Client: The target is a bacterial DUF5615 domain-containing protein: MASVGHDVVWAGDWPEDPGDEIILARAYDDRGILVTLDKDFGELAVFRGSPHCGILRLVDFRASQQAAVCVQVLRKHADELAAGAIITAEPGILRIRNPHHPPS

The starting nanobody, numbered sequentially, is: QVQLVESGGGLVQAGDSLTLSCAASGRTSLIASIGWFRQHPGKEREFVASINLSGGSTYYADSVKGRFTISRDDVKNMVYLQMNSLKPEDTAVYYCAARFRLIIKGGRLNVVYWGQGTQVTVSS

Predicted starting complex, target first:
Amino acid sequence: MASVGHDVVWAGDWPEDPGDEIILARAYDDRGILVTLDKDFGELAVFRGSPHCGILRLVDFRASQQAAVCVQVLRKHADELAAGAIITAEPGILRIRNPHHPPS
Amino acid sequence: QVQLVESGGGLVQAGDSLTLSCAASGRTSLIASIGWFRQHPGKEREFVASINLSGGSTYYADSVKGRFTISRDDVKNMVYLQMNSLKPEDTAVYYCAARFRLIIKGGRLNVVYWGQGTQVTVSS
């Protein structure tokens, strides 16, 4: 197993899927970004009004591309995500939805 | 914008010590942990050491335990790898790497941002 140190050493939380509201609340509590790979992630009605520290949606990428896309978006758009933006990435397209109301 | 810059590599003799530095800049609040990996010629990158930035927990590969120490300076956003009792087998390109503060839904991802690398050469 060539991954001897990788999974153990980067002992960050690999999320279980306890449901959208719980996951979003967990991300907010941890001051972390929620990354979703679900194709069914449409309107954010479940997340309407809920606080968060940024959401990145990956749509229609191959599994082998997903980590690299995350790194690219996180590196380049860290300020928007930290401000609570919702970013949707799909091949050739990046959509950024800034928060409704500027935080104070 | 998030950046990692390694420094401190060089040529030393077996038994010597060397300190590697990793400077993190930009929106560093998004970084959960920083670590060091190394790559021997023609080989895959292998884990060396890491430190979690929120709790300070450290982890080491068995091949470096007792010889290498990872530490951090929060004020300067620096992470250091102190390498003691160096052996020719430690010769490699050393990479600083960061894991972002994320929760991932709908799959599993290992999201790692890599630095450019710094060469360490230990002559016998």
């Amino acid at each position: 197993m060539a991954s001897v140190g990788h999974d153990v050493v980067w002992a960050g939380d690999w999320p279980e899927d306890p449901g959208d509201e719980i996951i979003l609340a967990r991300a907010y509590d941890d001051r972390g970004i929620l990354v979703t790979l679900d194709k069914d992630f449409g309107e954010l009605a479940v997340f309407r009004g809920s606080p968060h520290c940024g959401i990145l949606r990956l749509v229609d990428f191959r599994a082998s591309q997903q980590a690299a896309v995350c790194v690219q978006v996180l590196r380049k758009h860290a300020d928007e995500l930290a401000a609570g933006a919702i970013i949707t990435a799909e091949p050739g397209i990046l959509r950024i939805r800034n928060p409704h109301h500027p935080p104070s | 914008q998030v950046q990692l810059v390694e420094s401190g590599g060089g040529l030393v003799q077996a038994g010597d010590s060397l300190t590697l530095s990793c400077a993190a800049s930009g929106r560093t609040s998004l970084i959960a942990s920083i670590g060091w990996f190394r790559q021997h010629p023609g080989k895959e990158r292998e884990f060396v050491a890491s430190i979690n930035l929120s709790g300070g927990s450290t982890y080491y590969a068995d091949s470096v335990k007792g010889r290498f120490t990872i530490s951090r300076d929060d004020v300067k956003n620096m992470v250091y790898l102190q390498m003691n009792s160096l052996k020719p087998e430690d010769t490699a390109v050393y990479y600083c790497a960061a894991r972002f503060r994320l929760i991932i839904k709908g799959g599993r991802l290992n999201v790692v941002y890599w630095g450019q690398g710094t060469q360490v050469t230990v002559s016998s």

Consultant: Every structure and outcome here comes from prediction, and none from a binding measurement.

Client: Is L30D in the binder's CDR1 predicted to be harmful or helpful?

Consultant: Very harmful, apparently. L30 rests against the target's I33 and A78, whereas with aspartate no reliable complex emerges. A charged side chain probably pays too much to shed its water against this nonpolar patch. The starting design remains the template, the best design so far.

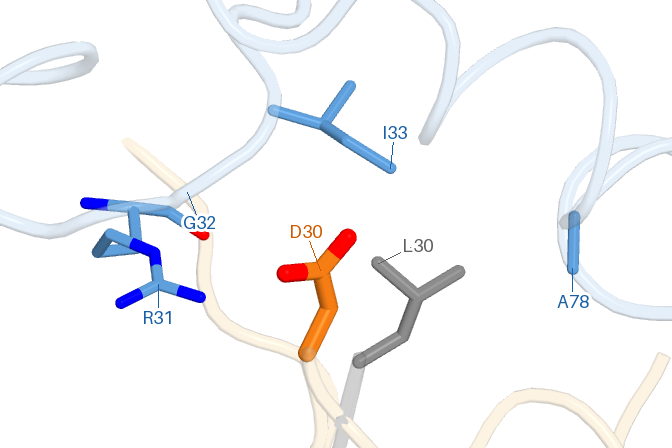
L30D laid onto the template's pose, with the old side chain gray, the new one orange and target residues R31, G32, I33 and A78 blue. The close-ups each come from a single predicted structure, whose polar contacts are dashed; the description keeps to bonds found in a majority of the models.

Client: How would you label the variant with I34V, L109A, N110L and Y113L: predicted gain, loss or neutral?

Consultant: A large loss, with no dependable binding pose. Binder I34 in CDR1 has no stable contact, and N110 in CDR3 only grazes target A67. But L109 touches target L37 and Q66, and Y113 lies against target V71 and R75. Shrinking those side chains may remove useful surface, though no single replacement can be blamed.

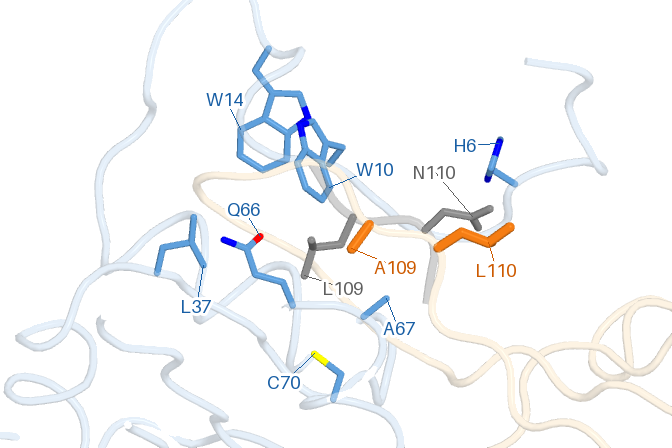
L109A and N110L, with target W10, L37, Q66, A67 and C70.

Client: Does I103L in CDR3 leave the predicted affinity intact?

Consultant: No, it actually increases. Both side chains touch target R26, A27 and L34, and both backbones hydrogen-bond to I33 and V35 on a target strand. Leucine also reaches target W14, which may help, although neighboring binder residues gain and lose contacts too. This becomes the template.

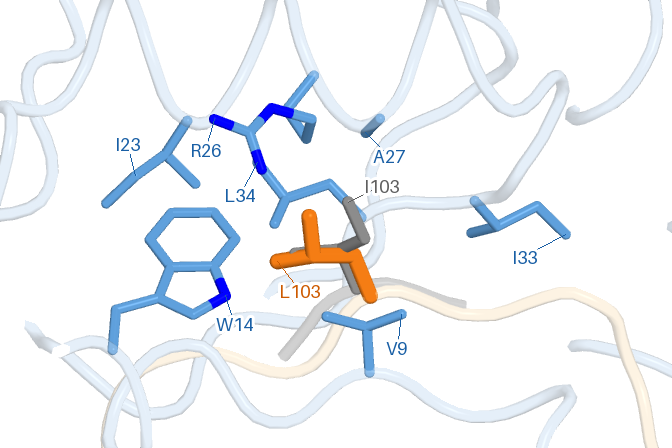
I103L, with target W14, R26, A27, I33 and L34.

Client: Is L30I together with R108Y expected to harm or help?

Consultant: To harm, and severely: the model cannot place this variant with confidence. In the template, L30 meets target I33, A78 and A82, while R108 in CDR3 leans on target W10. One replacement moves a branch point and the other trades a flexible cation for a ring, but this variant cannot separate their effects.

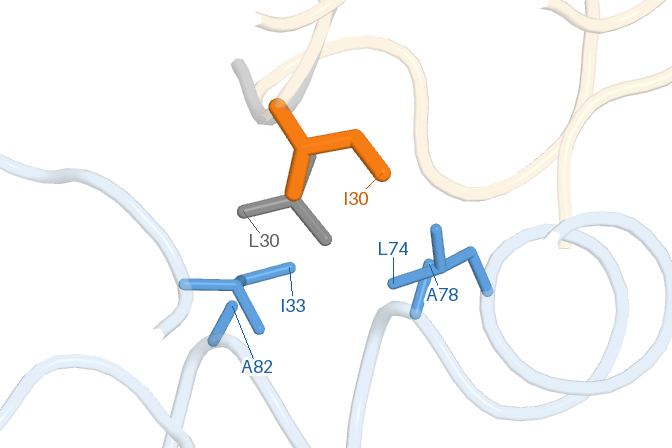
L30I laid onto the template's pose, with target I33, L74, A78 and A82.

Client: Is I104V in CDR3 a gain, a loss or neutral for modelled binding?

Consultant: A loss. I104 touches target W10, and its backbone hydrogen-bonds to target V9 and A11. Valine loses these interactions and meets target L37 instead. Isoleucine's extra carbon may help hold that stretch of target against CDR3, so I104 stays.

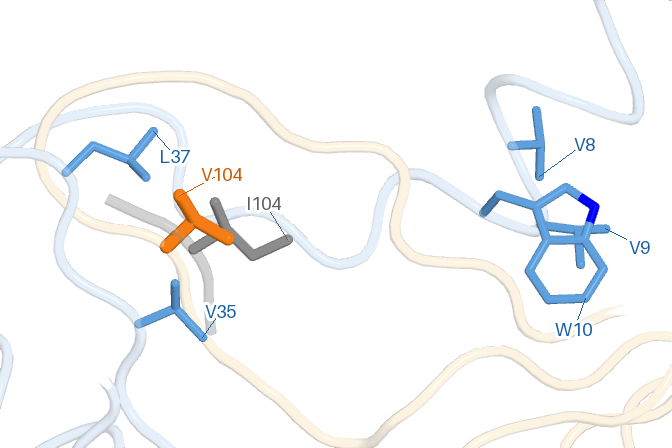
I104V, with target V8, V9, W10, V35 and L37.

Client: Does the computed affinity stay intact with L30I and L103I?

Consultant: It actually rises. I30 keeps target I33 and A78 and reaches L74 in place of A82. I103 gives up target W14 but retains the strand pairing, and binder V2 and Y113 gain hydrogen bonds to target R75. This new template differs from the start only by L30I, so isoleucine appears to suit that nonpolar patch. It also makes R108Y the likelier cause of the earlier loss.

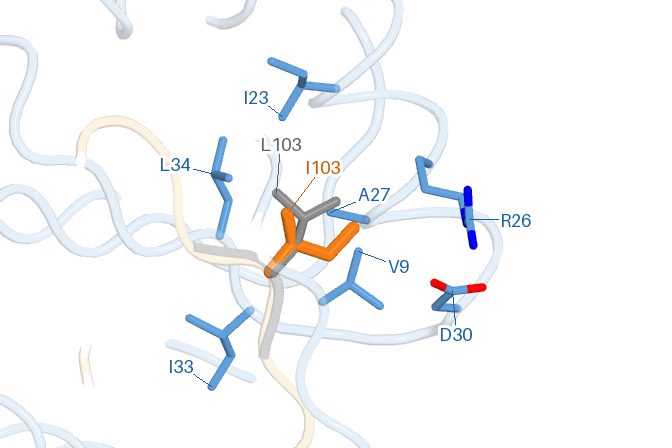
L103I, with target V9, I23, R26, A27, I33 and L34.

Client: Are F100I, I103L, G106P and R108W, all in CDR3, harmful or helpful together in the model?

Consultant: Strongly harmful, it seems, leaving no trustworthy pose. The replacements remove F100's ring from target L74, end R108's salt bridge with target D13, and stiffen the loop at G106, beside target L37. Leucine at 103 has already been accommodated, so the others are more suspect, but none is isolated.

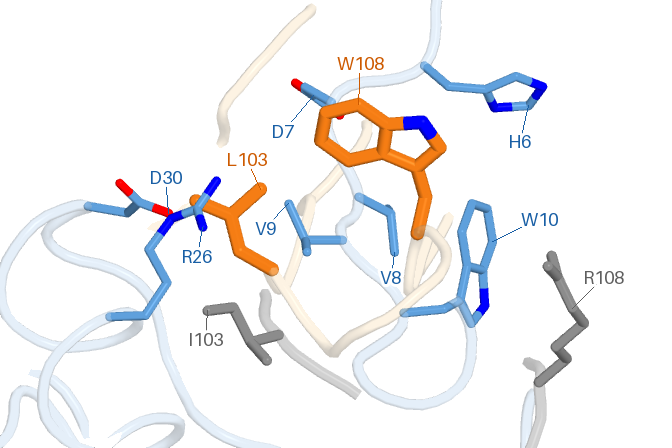
I103L and R108W laid onto the template's pose, with target V8, V9, W10, R26 and D30.

Client: What predicted label does G107A in CDR3 get: gain, loss or neutral?

Consultant: Neutral. Glycine only brushes target L37, and alanine makes a fuller contact there. Meanwhile, binder K105 loses its backbone hydrogen bond to L37 and its salt bridge with target D38. These effects may cancel, and the template keeps glycine.

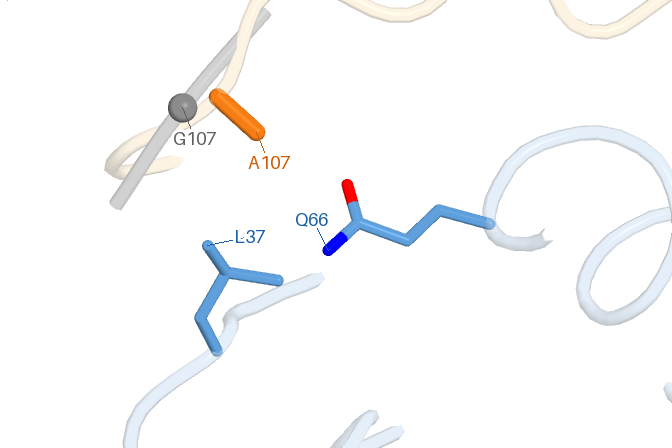
G107A, with target L37 and Q66.

Client: Do R27P in CDR1 and G106N in CDR3 leave the expected affinity intact?

Consultant: No, it drops. Proline still touches target A78 and D79, but loses A82 and the salt bridge to D79. N106 adds hydrogen bonds to target T36 and L37, while binder K105 again loses its bonds to target L37 and D38. Either replacement could be responsible, and neither is kept.

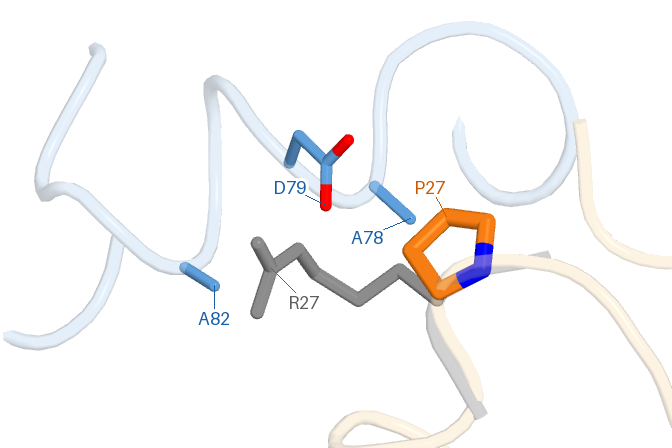
R27P, with target A78, D79 and A82.

Client: Is F100L alone predicted to harm or help?

Consultant: To harm greatly. F100 sits against L74 on a target helix, and with leucine the complex no longer comes out convincingly. Both residues are hydrophobic, so the phenyl ring's particular size and shape probably matter.

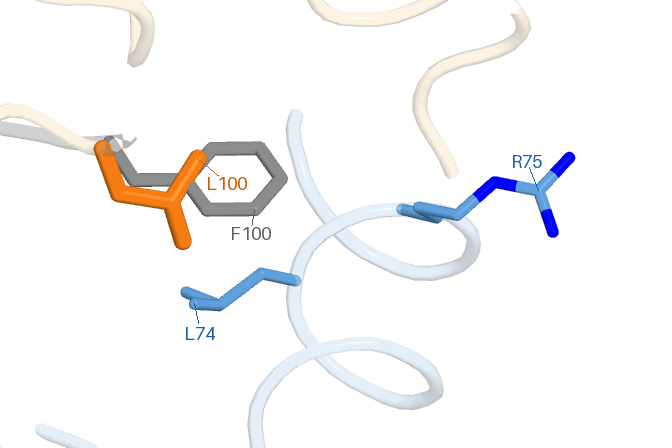
F100L laid onto the template's pose, with target L74 and R75.

Client: How do you label R27T, S29D and S33N in CDR1 plus V111P in CDR3, in terms of predicted binding?

Consultant: A gain. T27 stays against target A78 and D79 without arginine's salt bridge. Where the serines had no lasting contacts, D29 skims target A82 and N33 skims target V4, G5 and H6. P111 touches target C70, as valine does. Elsewhere, binder S50 and Y59 in CDR2 engage target V4, while binder K105 loses salt bridges to target D20 and D38. The credit belongs to the set, which becomes the template.

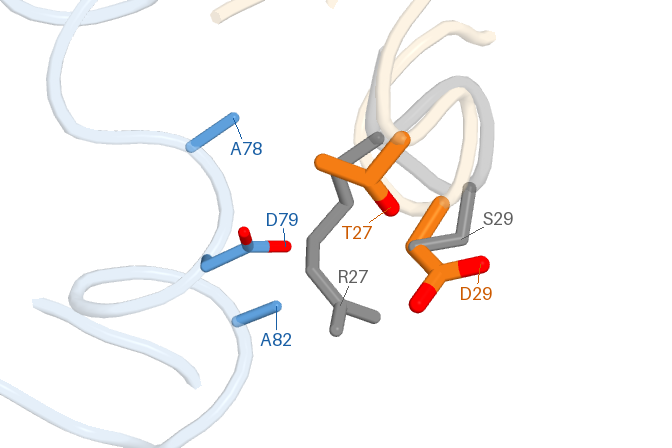
R27T and S29D, with target A78, D79 and A82.

Client: Does R108P leave the modelled affinity intact?

Consultant: No, it falls. R108 lies along target W10, hydrogen-bonds to it through the backbone and forms a salt bridge with target D13. Proline holds no stable contact, and the binder also loses contacts with target S3 and V4. Arginine's length and charge plausibly help secure this part of the target, so it stays.

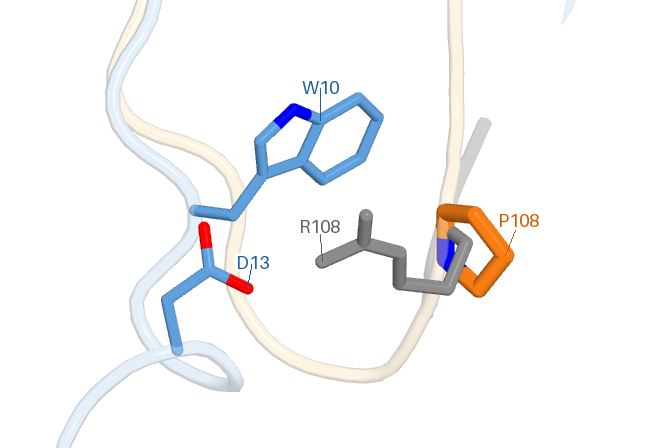
R108P, with target W10 and D13.

Client: Is L109Q expected to be harmful or helpful?

Consultant: Very harmful, apparently. L109 nestles against Q66, A67 and C70 on the target helix, with a backbone hydrogen bond to target W10. Glutamine yields no credible pose, probably because its polar amide is a poor match for a largely nonpolar site.

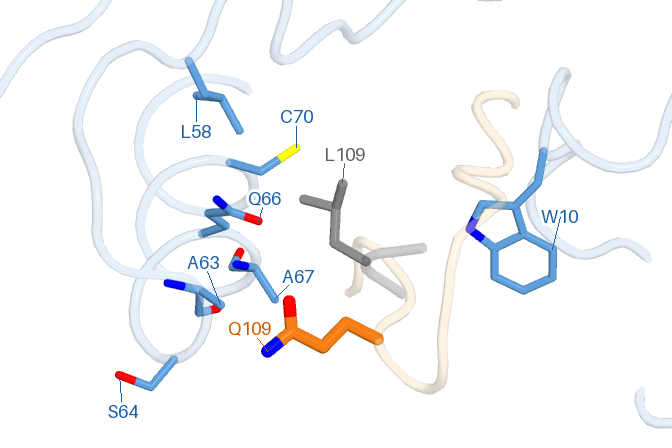
L109Q laid onto the template's pose, with target W10, L58, Q66, A67 and C70.

Client: Is L102F in CDR3 a computed gain, a loss or neutral?

Consultant: A large loss. L102 fits among target I33, V35 and L74, between strand and helix, and its backbone pairs with target V9. With phenylalanine, the binder's placement becomes uncertain. The ring is likely too bulky for that space.

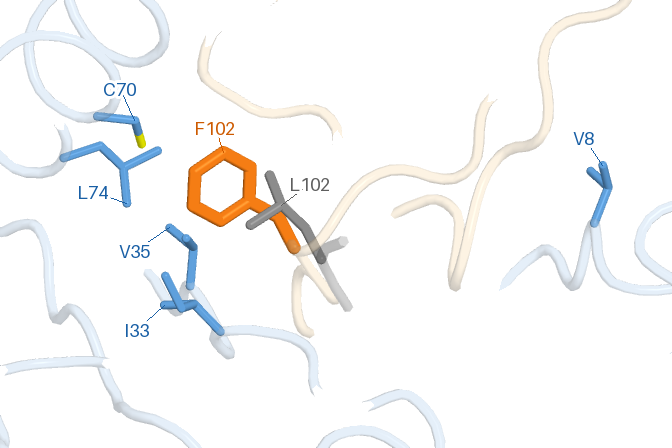
L102F, with target V8, I33, V35, C70 and L74.

Client: Does T27R leave the predicted affinity intact?

Consultant: No, it declines. Threonine touches target A78 and D79. Arginine restores the salt bridge to D79 and reaches target A82, but binder I30 loses target L74 and A82, and binder Q1 loses target K76. An exposed salt bridge may be worth less than that neighboring packing. This reversal supports threonine's own contribution, and T27 stays.

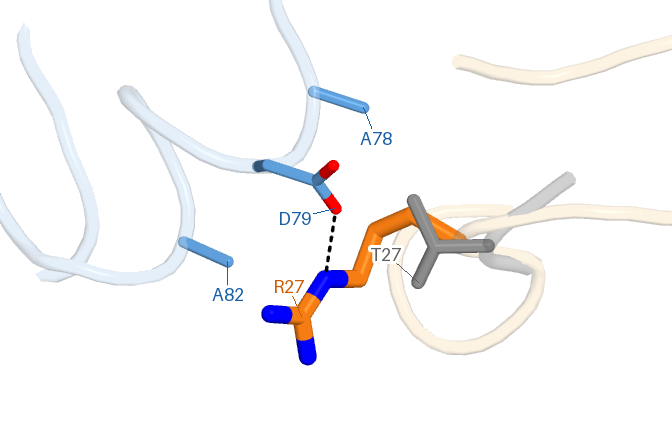
T27R, with target A78, D79 and A82.

Client: Is F100W harmful or helpful in the prediction?

Consultant: Severely harmful, it appears. The contact with target L74 gives way to a complex the model cannot settle on. Since the smaller leucine also fares badly, this site seems closely matched to phenylalanine.

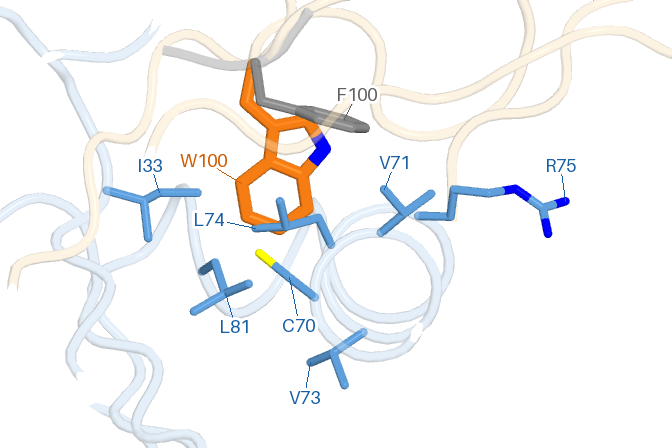
F100W laid onto the template's pose, with target I33, C70, V71, L74 and R75.

Client: Which design is best overall?

Consultant: The template carrying R27T, S29D, L30I, S33N and V111P. It has a confidently modelled interface and is predicted to bind far better than the start: QVQLVESGGGLVQAGDSLTLSCAASGTTDIIANIGWFRQHPGKEREFVASINLSGGSTYYADSVKGRFTISRDDVKNMVYLQMNSLKPEDTAVYYCAARFRLIIKGGRLNPVYWGQGTQVTVSS

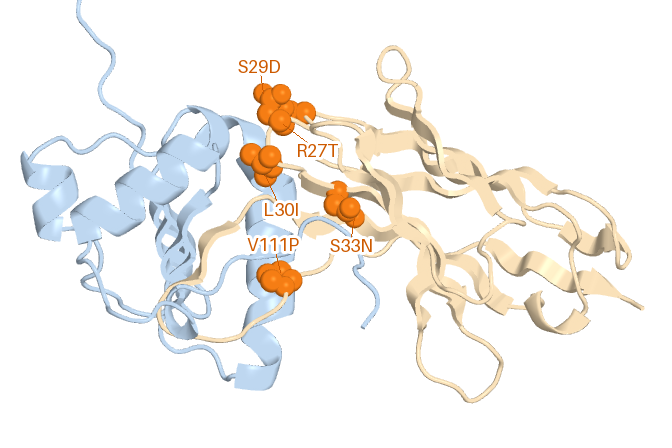
The final complex, with the target pale blue, the binder pale orange and the side chains that differ from the start as orange spheres.

Client: What does this target want from a binder?

Consultant: The predictions favor an extended CDR3 whose backbone pairs with target I33, V35 and L37 on one side and V9 and A11 on the other. Its hydrophobic side chains need a close fit: phenylalanine at 100 against target L74, leucine at 102 between strand and helix, isoleucine or leucine at 103, isoleucine at 104 by target W10, and leucine at 109 by target A67 and C70. In the best model, binder K105 and R108 supply positive charges for target D17 and D13, and binder V2 and Y113 hold target R75.

In CDR1, the predictions favor isoleucine at 30 and threonine over arginine at 27. They disfavor aspartate at 30, glutamine at 109, proline at 108, valine at 104, phenylalanine at 102, and either leucine or tryptophan at 100. An added salt bridge or a larger hydrophobic side chain is not enough if it disturbs the surrounding fit.